# An antibody Fv against a Mesorhizobium DUF982 protein

The surface this antibody covers is mostly helical, with hydrophobic side chains lying among charged ones and loops at the margins. It belongs to a DUF982 domain-containing protein from Mesorhizobium.

Target sequence: MSTDRVGLTRNVNNAEAAGEELMKWTKRGPKWNQAVRVCIAVIGDDLPPQEARKAFLAAAKEEGVLRSSG

Starting heavy and light variable domains: VH: EVQLVQSGAEVKKPGASVKVSCKASGYTFTDHYMHWVRQAPGQGLEWIGYILPEYGETTYRRKFQGRVTMTADTSTSTVYMELSSLRSEDTAVYYCARMMDGEAINSLDYWGQGTLVTVSS VL: DVQVTQSPSSLSASVGDRVTITCRSSQSNPKLDIFKLVSWYLHKPGKAPQLLIYEASKRLSGVPDRFSGSGSGTDFTLTISSLQPEDFATYYCQQLHSLSYTFGQGTKVEIK

The predicted pose of the binder on its target:
Amino acid sequence: MSTDRVGLTRNVNNAEAAGEELMKWTKRGPKWNQAVRVCIAVIGDDLPPQEARKAFLAAAKEEGVLRSSG
Amino acid sequence: EVQLVQSGAEVKKPGASVKVSCKASGYTFTDHYMHWVRQAPGQGLEWIGYILPEYGETTYRRKFQGRVTMTADTSTSTVYMELSSLRSEDTAVYYCARMMDGEAINSLDYWGQGTLVTVSS
Amino acid sequence: DVQVTQSPSSLSASVGDRVTITCRSSQSNPKLDIFKLVSWYLHKPGKAPQLLIYEASKRLSGVPDRFSGSGSGTDFTLTISSLQPEDFATYYCQQLHSLSYTFGQGTKVEIK
């Protein structure tokens, strides 16, 4: 996976860091909403950590901050 | 101009099911989660669950898991909530409510008028 | 499960009074403080609830300036700086915990 934001990929393995990044975004569609809720659940030990990474990547695509190459 | 119009009041017997509809207008239906919240007589508000109409993704409060089903029909911009195995304590006003998009993650900005469901023997 | 408790459960007040309502969750997780996961609603009998405050402190467009929200951690407040006749209602806070949306038990604000 490649991104145009250094550090974005490194942060998806930590739900706290993913949540902090999500809260900086201004375009907040349904996948952003889902990602924040999943991060909250992972922080609360109600979901496994990889769920936060998955949801974060979906939100990044929705926001337009994730590119495959570039 | 956002409107959520719910189906009419229902009277049911214990053990039956009820299906309440919520027709949305004035916004892009598939862009917003739709929640269901109820209020039993003399009680506070109680969250039931939500659906994202675009994908049919649902989450239900644990208390209702196994008894509630939420569906969406994007062709009519309508969400449905079906509650089965009704008991007298399910008597309540049931509201649909739209999740606010953009800056909010847990806020319900537009609500339907409510549907009274009475469960009596 | 997380419980959300409002204080007081009811109060009597006069027009012009300053009213403060608190919303407290039964659990605290400092890692969640950045999300500001509290909303406040006004509810009158026979009407649907109305959103007033989102993200703990942001007023929905059209909500009068006398309504304000604040707080962090487990403790959040709604303040009505000068109570008006239309403000006599039941107020609910709502918090998001672990994919579950929890309302407080409500605070009924009655005319004295």
């Amino acid at each position: 996976m490649s991104t145009d934001r250094v550090g974005l990929t490194r942060n998806v393995n930590n739900a706290e860091a993913a949540g902090e990044e999500l809260m900086k975004w201004t375009k907040r569609g349904p996948k952003w909403n889902q990602a924040v809720r999943v991060c909250i659940a992972v922080i609360g030990d109600d979901l496994p950590p990889q769920e936060a990474r998955k949801a974060f990547l979906a939100a990044a695509k929705e926001e337009g901050v994730l590119r495959s190459s570039g | 101009e956002v409107q959520l119009v719910q189906s009419g009041a229902e009277v049911k017997k214990p053990g039956a099911s009820v299906k309440v509809s919520c027709k949305a207008s004035g916004y892009t239906f598939t862009d917003h989660y739709m929640h269901w919240v109820r209020q039993a007589p003399g009680q506070g508000l109680e969250w039931i669950g939500y659906i994202l109409p675009e994908y049919g993704e649902t989450t239900y409060r644990r208390k209702f898991q196994g008894r509630v089903t939420m569906t969406a029909d994007t062709s009519t911009s309508t969400v449905y909530m079906e509650l089965s195995s009704l008991r007298s304590e399910d008597t309540a006003v049931y509201y649909c409510a739209r999740m606010m998009d953009g800056e909010a993650i847990n806020s319900l900005d537009y609500w339907g008028q409510g549907t009274l469901v009475t469960v009596s023997s | 499960d997380v419980q959300v408790t409002q204080s007081p459960s009811s109060l009597s007040a006069s027009v012009g009074d300053r009213v403060t309502i608190t919303c407290r969750s039964s659990q605290s997780n400092p890692k969640l403080d950045i999300f500001k996961l509290v909303s406040w609603y006004l509810h009158k009998p026979g009407k649907a609830p109305q959103l007033l405050i989102y993200e703990a402190s942001k007023r929905l467009s059209g909500v009068p300036d006398r309504f304000s929200g604040s707080g962090s951690g487990t403790d959040f407040t709604l303040t009505i700086s000068s109570l008006q006749p239309e403000d006599f209602a039941t107020y609910y806070c709502q918090q998001l915990h672990s994919l579950s949306y929890t309302f407080g038990q409500g605070t009924k604000v009655e005319i004295k």

All structures and binding effects here are predicted by computer, and none has been measured. Binder residues are marked heavy or light and numbered sequentially along each chain, not by an antibody scheme. Each mutant is compared with the parent sequence, the best design so far, and its swaps carry forward only if it ranks higher.

## The rim of the site

Heavy G102 in CDR-H3 grazes target R28 and W32, while light S98 in CDR-L3 hydrogen-bonds to target D46. Would you expect heavy G102->Q with light S98->N to loosen the binder's hold?

Result: No, the predicted hold is about the same. The glutamine rests against target R28, the asparagine loses the bond to D46, and a salt bridge from heavy E57 to target K31 disappears. Gains and losses may cancel.

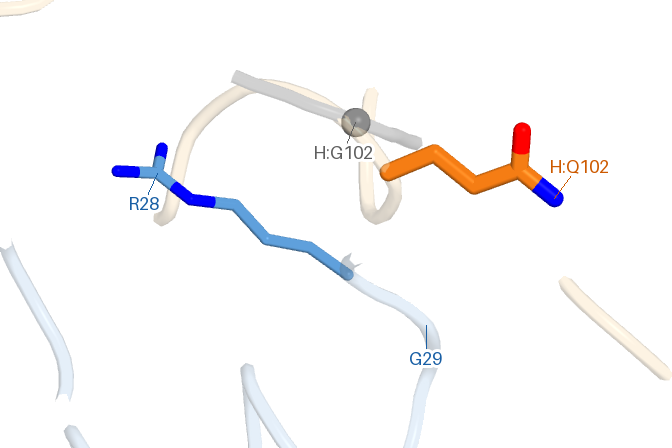
Heavy G102->Q near target R28 and G29, with the old side chain gray, the new one orange and target residues blue. Here and below, any dashes link polar atoms that lie close in one sampled model; the text counts only contacts that most of the models share.

Light L32 in CDR-L1 lies against target I40 and I43. Does light L32->M raise, lower or preserve binding?

Result: It preserves predicted binding. Methionine covers the same two isoleucines, suggesting that either hydrophobic shape serves.

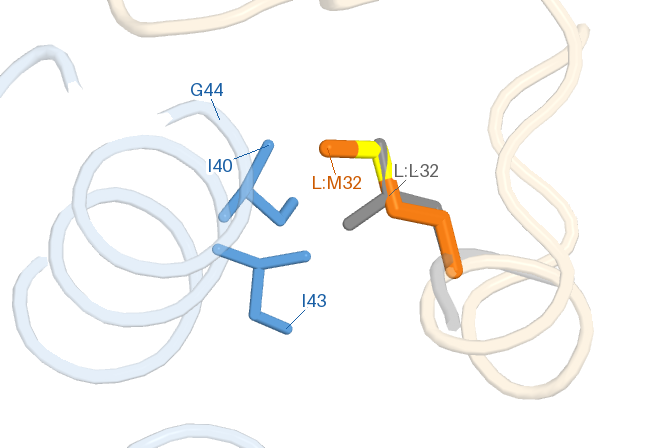
Light L32->M beside target I40, I43 and G44.

Light I34 in CDR-L1 contacts target E20, and heavy G102 skims target R28 and W32. Does heavy G102->A with light I34->L leave affinity intact?

Result: Yes, computed affinity is intact. Alanine meets target R28, and leucine reaches M23 as well as E20, but the added contact brings no clear benefit.

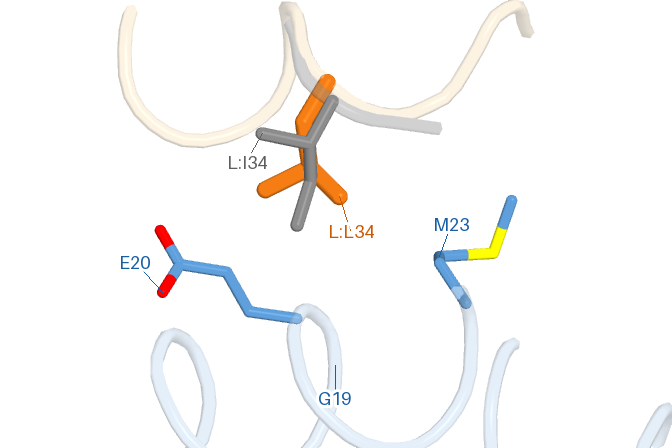
Light I34->L with target G19, E20 and M23.

Heavy A104 in CDR-H3 brushes target W32 and N33, while light K31 in CDR-L1 lies along target E16 and I43. Is binding gained or reduced with heavy A104->G and light K31->R?

Result: Neither; predicted binding is essentially unchanged. Arginine keeps the lysine's contacts, adding a salt bridge to target E16 and a hydrogen bond to the I43 backbone. Glycine only skims target N33. The new bonds may be worth little where water competes for the same groups.

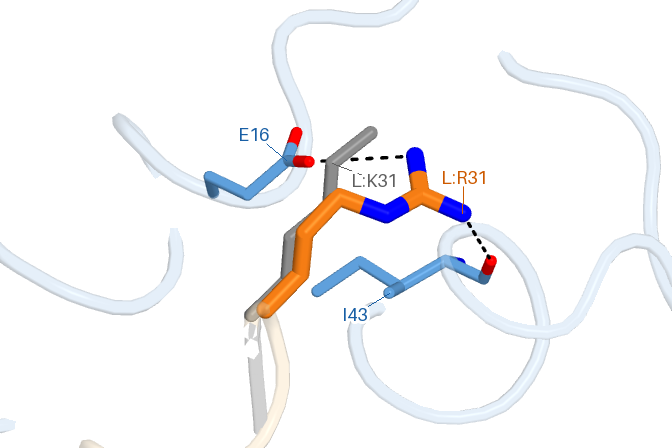
Light K31->R with target E16 and I43.

## CDR-H2 and the light-chain loops

In CDR-H2, heavy Y50 hydrogen-bonds to target R37, and heavy E57 forms a salt bridge with target K31. Which better describes the mutant with heavy Y50->W and E57->R: a stronger binder than the parent sequence, or a weaker one?

Result: Neither; it is predicted to bind equivalently. Tryptophan leans on target R37 without the hydrogen bond, and the new arginine hardly reaches target Q34. Heavy Y33 also lets go of target P30. The contacts do not explain why these losses cost so little.

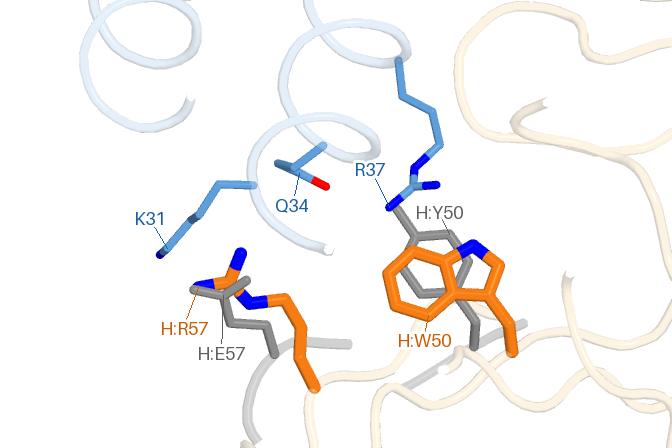
Heavy E57->R and Y50->W with target K31, Q34 and R37.

Light N29 in CDR-L1 makes only glancing contact with target I43. Would you expect light N29->M to loosen the hold?

Result: No, the modelled hold is much the same. Methionine settles against target I43, perhaps adding little because light K31, L32 and F35 already cover it.

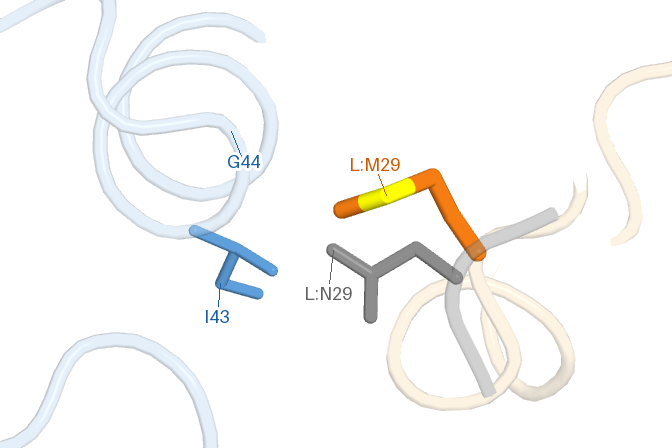
Light N29->M beside target I43 and G44.

Light Y101 in CDR-L3 rests against target R37. Does light Y101->F raise, lower or preserve binding?

Result: It preserves computed binding. Phenylalanine keeps the contact, so the hydroxyl seems dispensable in this parent sequence.

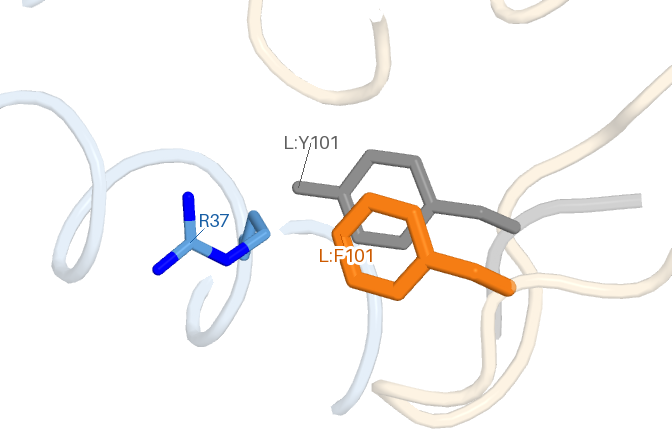
Light Y101->F beside target R37.

Nearby, light L99 touches target R37, A41 and L47. Does light L99->Y leave affinity intact?

Result: Yes, predicted affinity is intact. Tyrosine keeps target A41 and L47 but gives up R37, and heavy E57 loses its salt bridge. Covering the hydrophobic pair may be enough here.

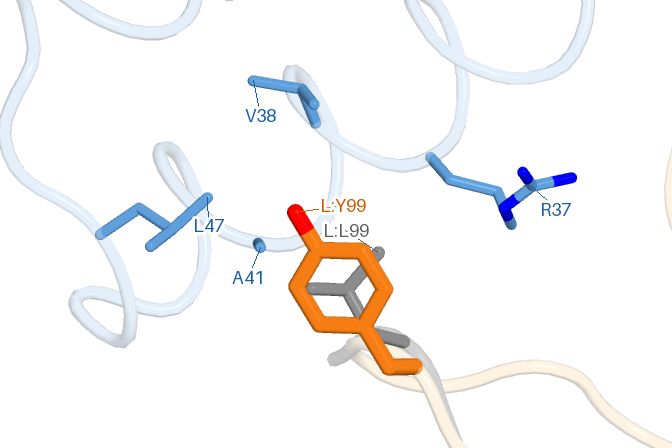
Light L99->Y among target R37, V38, A41 and L47.

## Around target R28, P30 and W32

The parent sequence is still the starting design, where heavy I105 in CDR-H3 sits against target W32 and V36. Is binding gained or reduced with heavy I105->A?

Result: Gained, by a large predicted margin, and this mutant becomes the parent sequence. Alanine nestles against target R28 and W32. Heavy G102 forms a backbone-to-backbone hydrogen bond with target K27, heavy N106 gains a backbone hydrogen bond to target N33, and heavy M99 meets N33 too. Heavy E57 loses its salt bridge, and light L37 leaves target I40.

The branched isoleucine probably props the loop away from the surface. A side chain can make reasonable contacts of its own while denying its neighbours better ones.

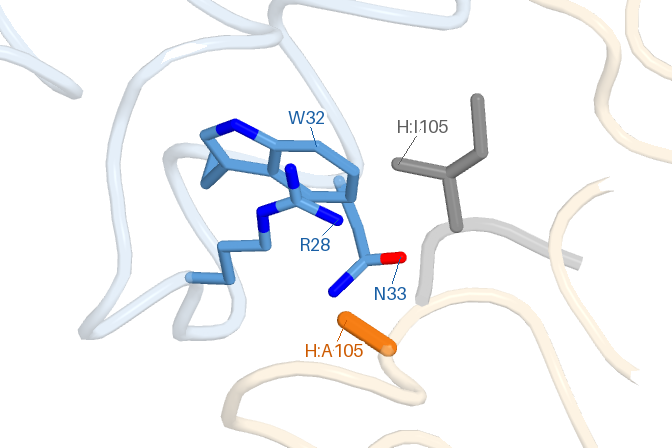
Heavy I105->A with target R28, W32 and N33, the old binder laid onto the new pose.

Heavy Y33 in CDR-H1 touches target P30, N33 and R37, hydrogen-bonding to R37 and the P30 backbone. Is the heavy Y33->F mutant a stronger binder than the parent sequence, or a weaker one?

Result: A far weaker one, as predicted here. The ring still meets target P30 and R37, but both hydrogen bonds vanish, as does the bond between heavy G102 and target K27. Since only a hydroxyl is removed, that group likely helps anchor the heavy chain in this pose.

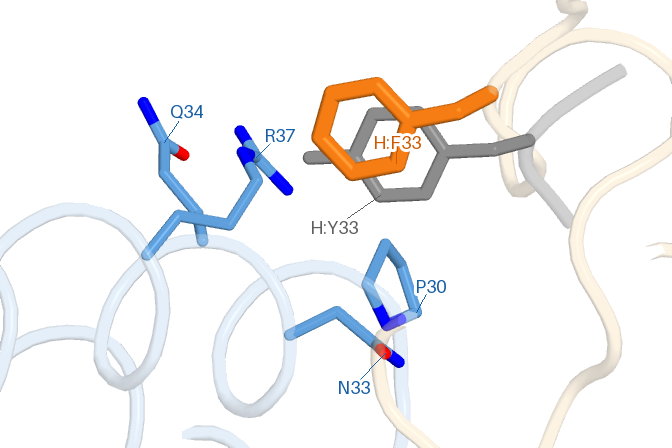
Heavy Y33->F with target P30, N33, Q34 and R37.

## Target I43 and the CDR3 loops

Light K31 still spans target E16 and I43. Would you expect light K31->I to loosen the hold?

Result: Yes, the predicted hold loosens. Isoleucine leaves target E16 for I40 and I43, while light L32 loses both of those residues. Heavy N106 also loses its backbone bond. The new side chain seems to compete with its neighbour, whereas a long, positive lysine or arginine can reach toward the acidic target E16.

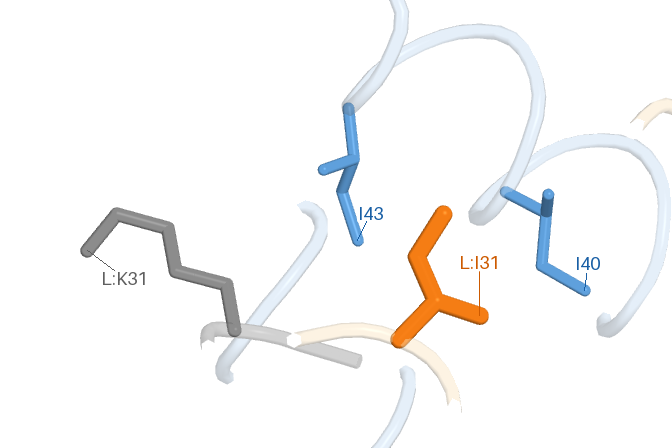
Light K31->I with target I40 and I43, the old binder superimposed on the new pose.

In this parent sequence, heavy G102 bonds to the backbone of target K27, and light Y101 both touches and hydrogen-bonds to target R37. Does heavy G102->R with light Y101->W raise, lower or preserve binding?

Result: It sharply lowers predicted binding. Arginine only grazes target T26, K27 and R28, and tryptophan scarcely reaches R37. Backbone hydrogen bonds at heavy G102, E103 and N106 are lost, and light K58 ends up near the like-charged target R28. Added positive charge or the larger ring could be unseating the loops, but the paired swaps cannot be separated.

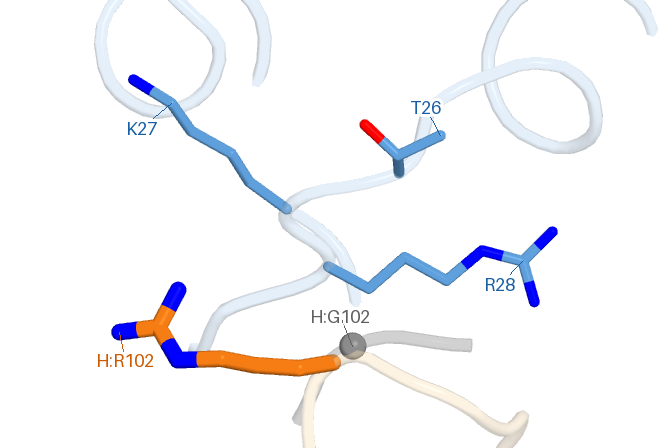
Heavy G102->R beside target T26, K27 and R28.

Light L96 in CDR-L3 fits against target R37 and I40. Does light L96->Y leave affinity intact?

Result: No, computed affinity drops. Tyrosine keeps both partners and light L99 gains contact, but heavy G102 and N106 lose their backbone bonds and heavy A105 leaves target R28. The bulkier side chain may shift the binder at the expense of CDR-H3.

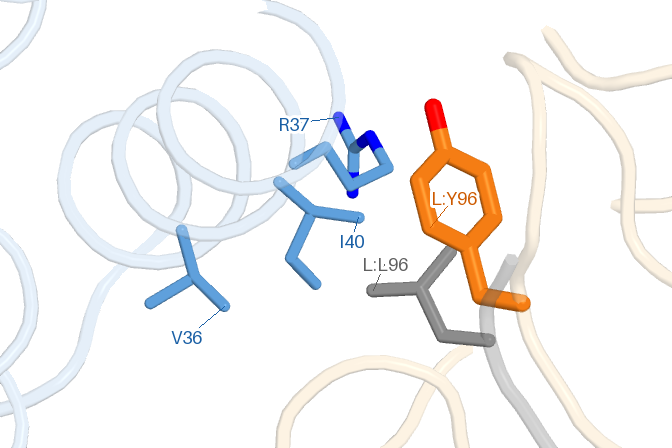
Light L96->Y with target V36, R37 and I40.

## CDR-H3 and the edge of CDR-L1

In CDR-H3, heavy M99 touches target N33, and heavy N106 makes a backbone hydrogen bond to the same residue. Is binding gained or reduced with heavy M99->E and N106->L?

Result: Gained, according to the prediction, and both swaps join heavy A105 in the parent sequence. Glutamate hydrogen-bonds to target N33 and forms a salt bridge with R37, while leucine lies across target W32, N33, V36 and R37. Heavy Y33 trades its bond to target R37 for one to Q34, and heavy E54 pairs with target K31. Charge pairing and hydrophobic cover both plausibly help, though neither swap is tested alone.

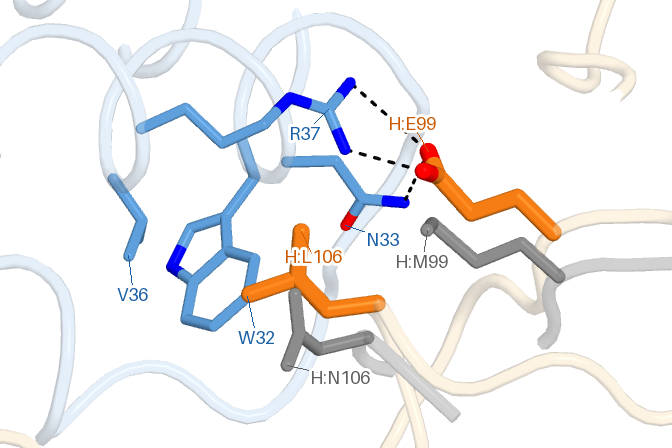
Heavy N106->L and M99->E with target W32, N33, V36 and R37.

Heavy E103 makes a backbone hydrogen bond to target R28, and heavy A105 touches target R28 and W32. Do heavy E103->N and A105->F together make a stronger binder or a weaker one?

Result: A weaker one is predicted. Phenylalanine reaches target M23, W32 and V36, but heavy L106 loses the latter two, and asparagine only brushes target R28. Crowding at heavy position 105 would fit the isoleucine result, although the swap at heavy 103 may share the cost.

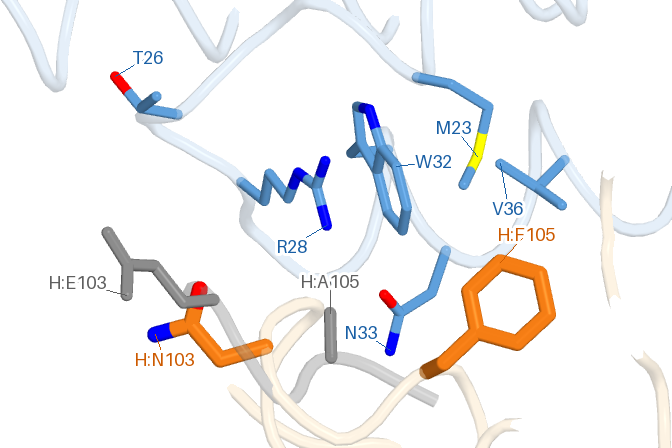
Heavy A105->F and E103->N with target M23, T26, R28, W32, N33 and V36.

Heavy G102 now bonds backbone to backbone with target R28, and light I34 rests on target G19 and E20. Would you expect heavy G102->W with light I34->E to loosen the hold?

Result: No, the predicted hold is about the same. Tryptophan keeps the backbone bond and adds contact with target K27, while glutamate sits near the like-charged target E20. The effects may offset, or both may be small. Bulk alone seems tolerable at heavy position 102.

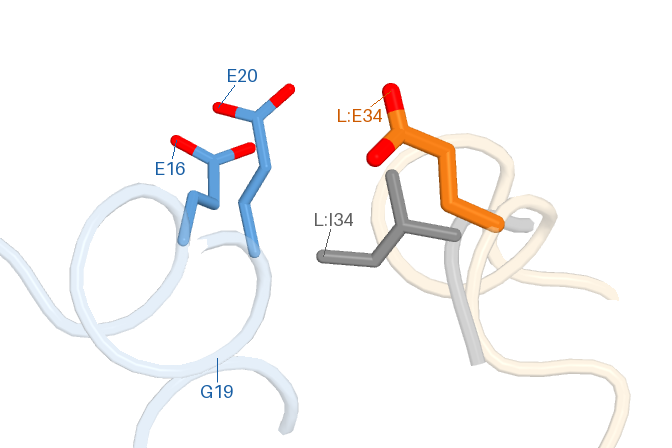
Light I34->E with target E16, G19 and E20.

## The whole interface

The best design of the series carries heavy M99->E, I105->A and N106->L, with the light chain unchanged. It is predicted to bind far better than the start, and its interface is modelled with confidence.

Best sequence: VH: EVQLVQSGAEVKKPGASVKVSCKASGYTFTDHYMHWVRQAPGQGLEWIGYILPEYGETTYRRKFQGRVTMTADTSTSTVYMELSSLRSEDTAVYYCAREMDGEAALSLDYWGQGTLVTVSS VL: DVQVTQSPSSLSASVGDRVTITCRSSQSNPKLDIFKLVSWYLHKPGKAPQLLIYEASKRLSGVPDRFSGSGSGTDFTLTISSLQPEDFATYYCQQLHSLSYTFGQGTKVEIK

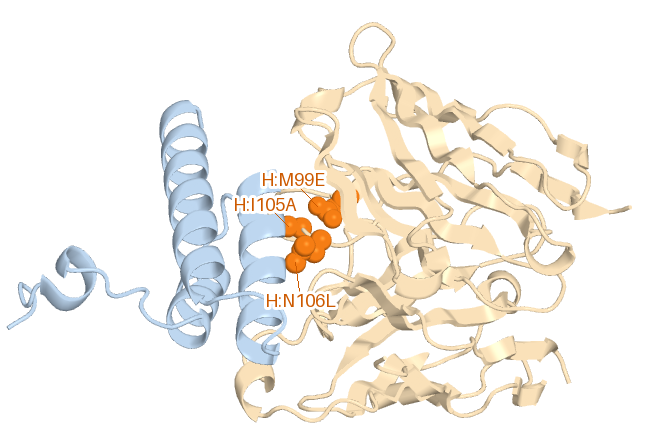
The whole final complex, with the target pale blue, the binder pale orange and side chains that differ from the start as orange spheres.

So what does this target want? The predictions favor a CDR-H3 that lies close enough to make backbone hydrogen bonds with target R28 and N33. A small alanine at heavy 105 has the clearest support. Glutamate at heavy 99 and leucine at heavy 106 are favored as a pair, offering a negative charge to target R37 and hydrophobic cover to W32 and V36. At heavy 33, tyrosine is favored for its hydroxyl as well as its ring.

On the light chain, the favored design covers the target's hydrophobic M23, V36, I40, A41, I43 and L47 with light L32, F35, L96 and L99, though F35 is never varied. A long, positive side chain suits light 31, near target E16. Light 29, 32, 34 and 99 accept the alternatives tried, without clear gain.

The predictions argue against bulk at heavy 105, phenylalanine at heavy 33, isoleucine at light 31, tyrosine at light 96, and arginine at heavy 102 combined with tryptophan at light 101. Each goes with missing backbone hydrogen bonds in CDR-H3, so judge a swap by how that loop sits as well as by what the new side chain touches.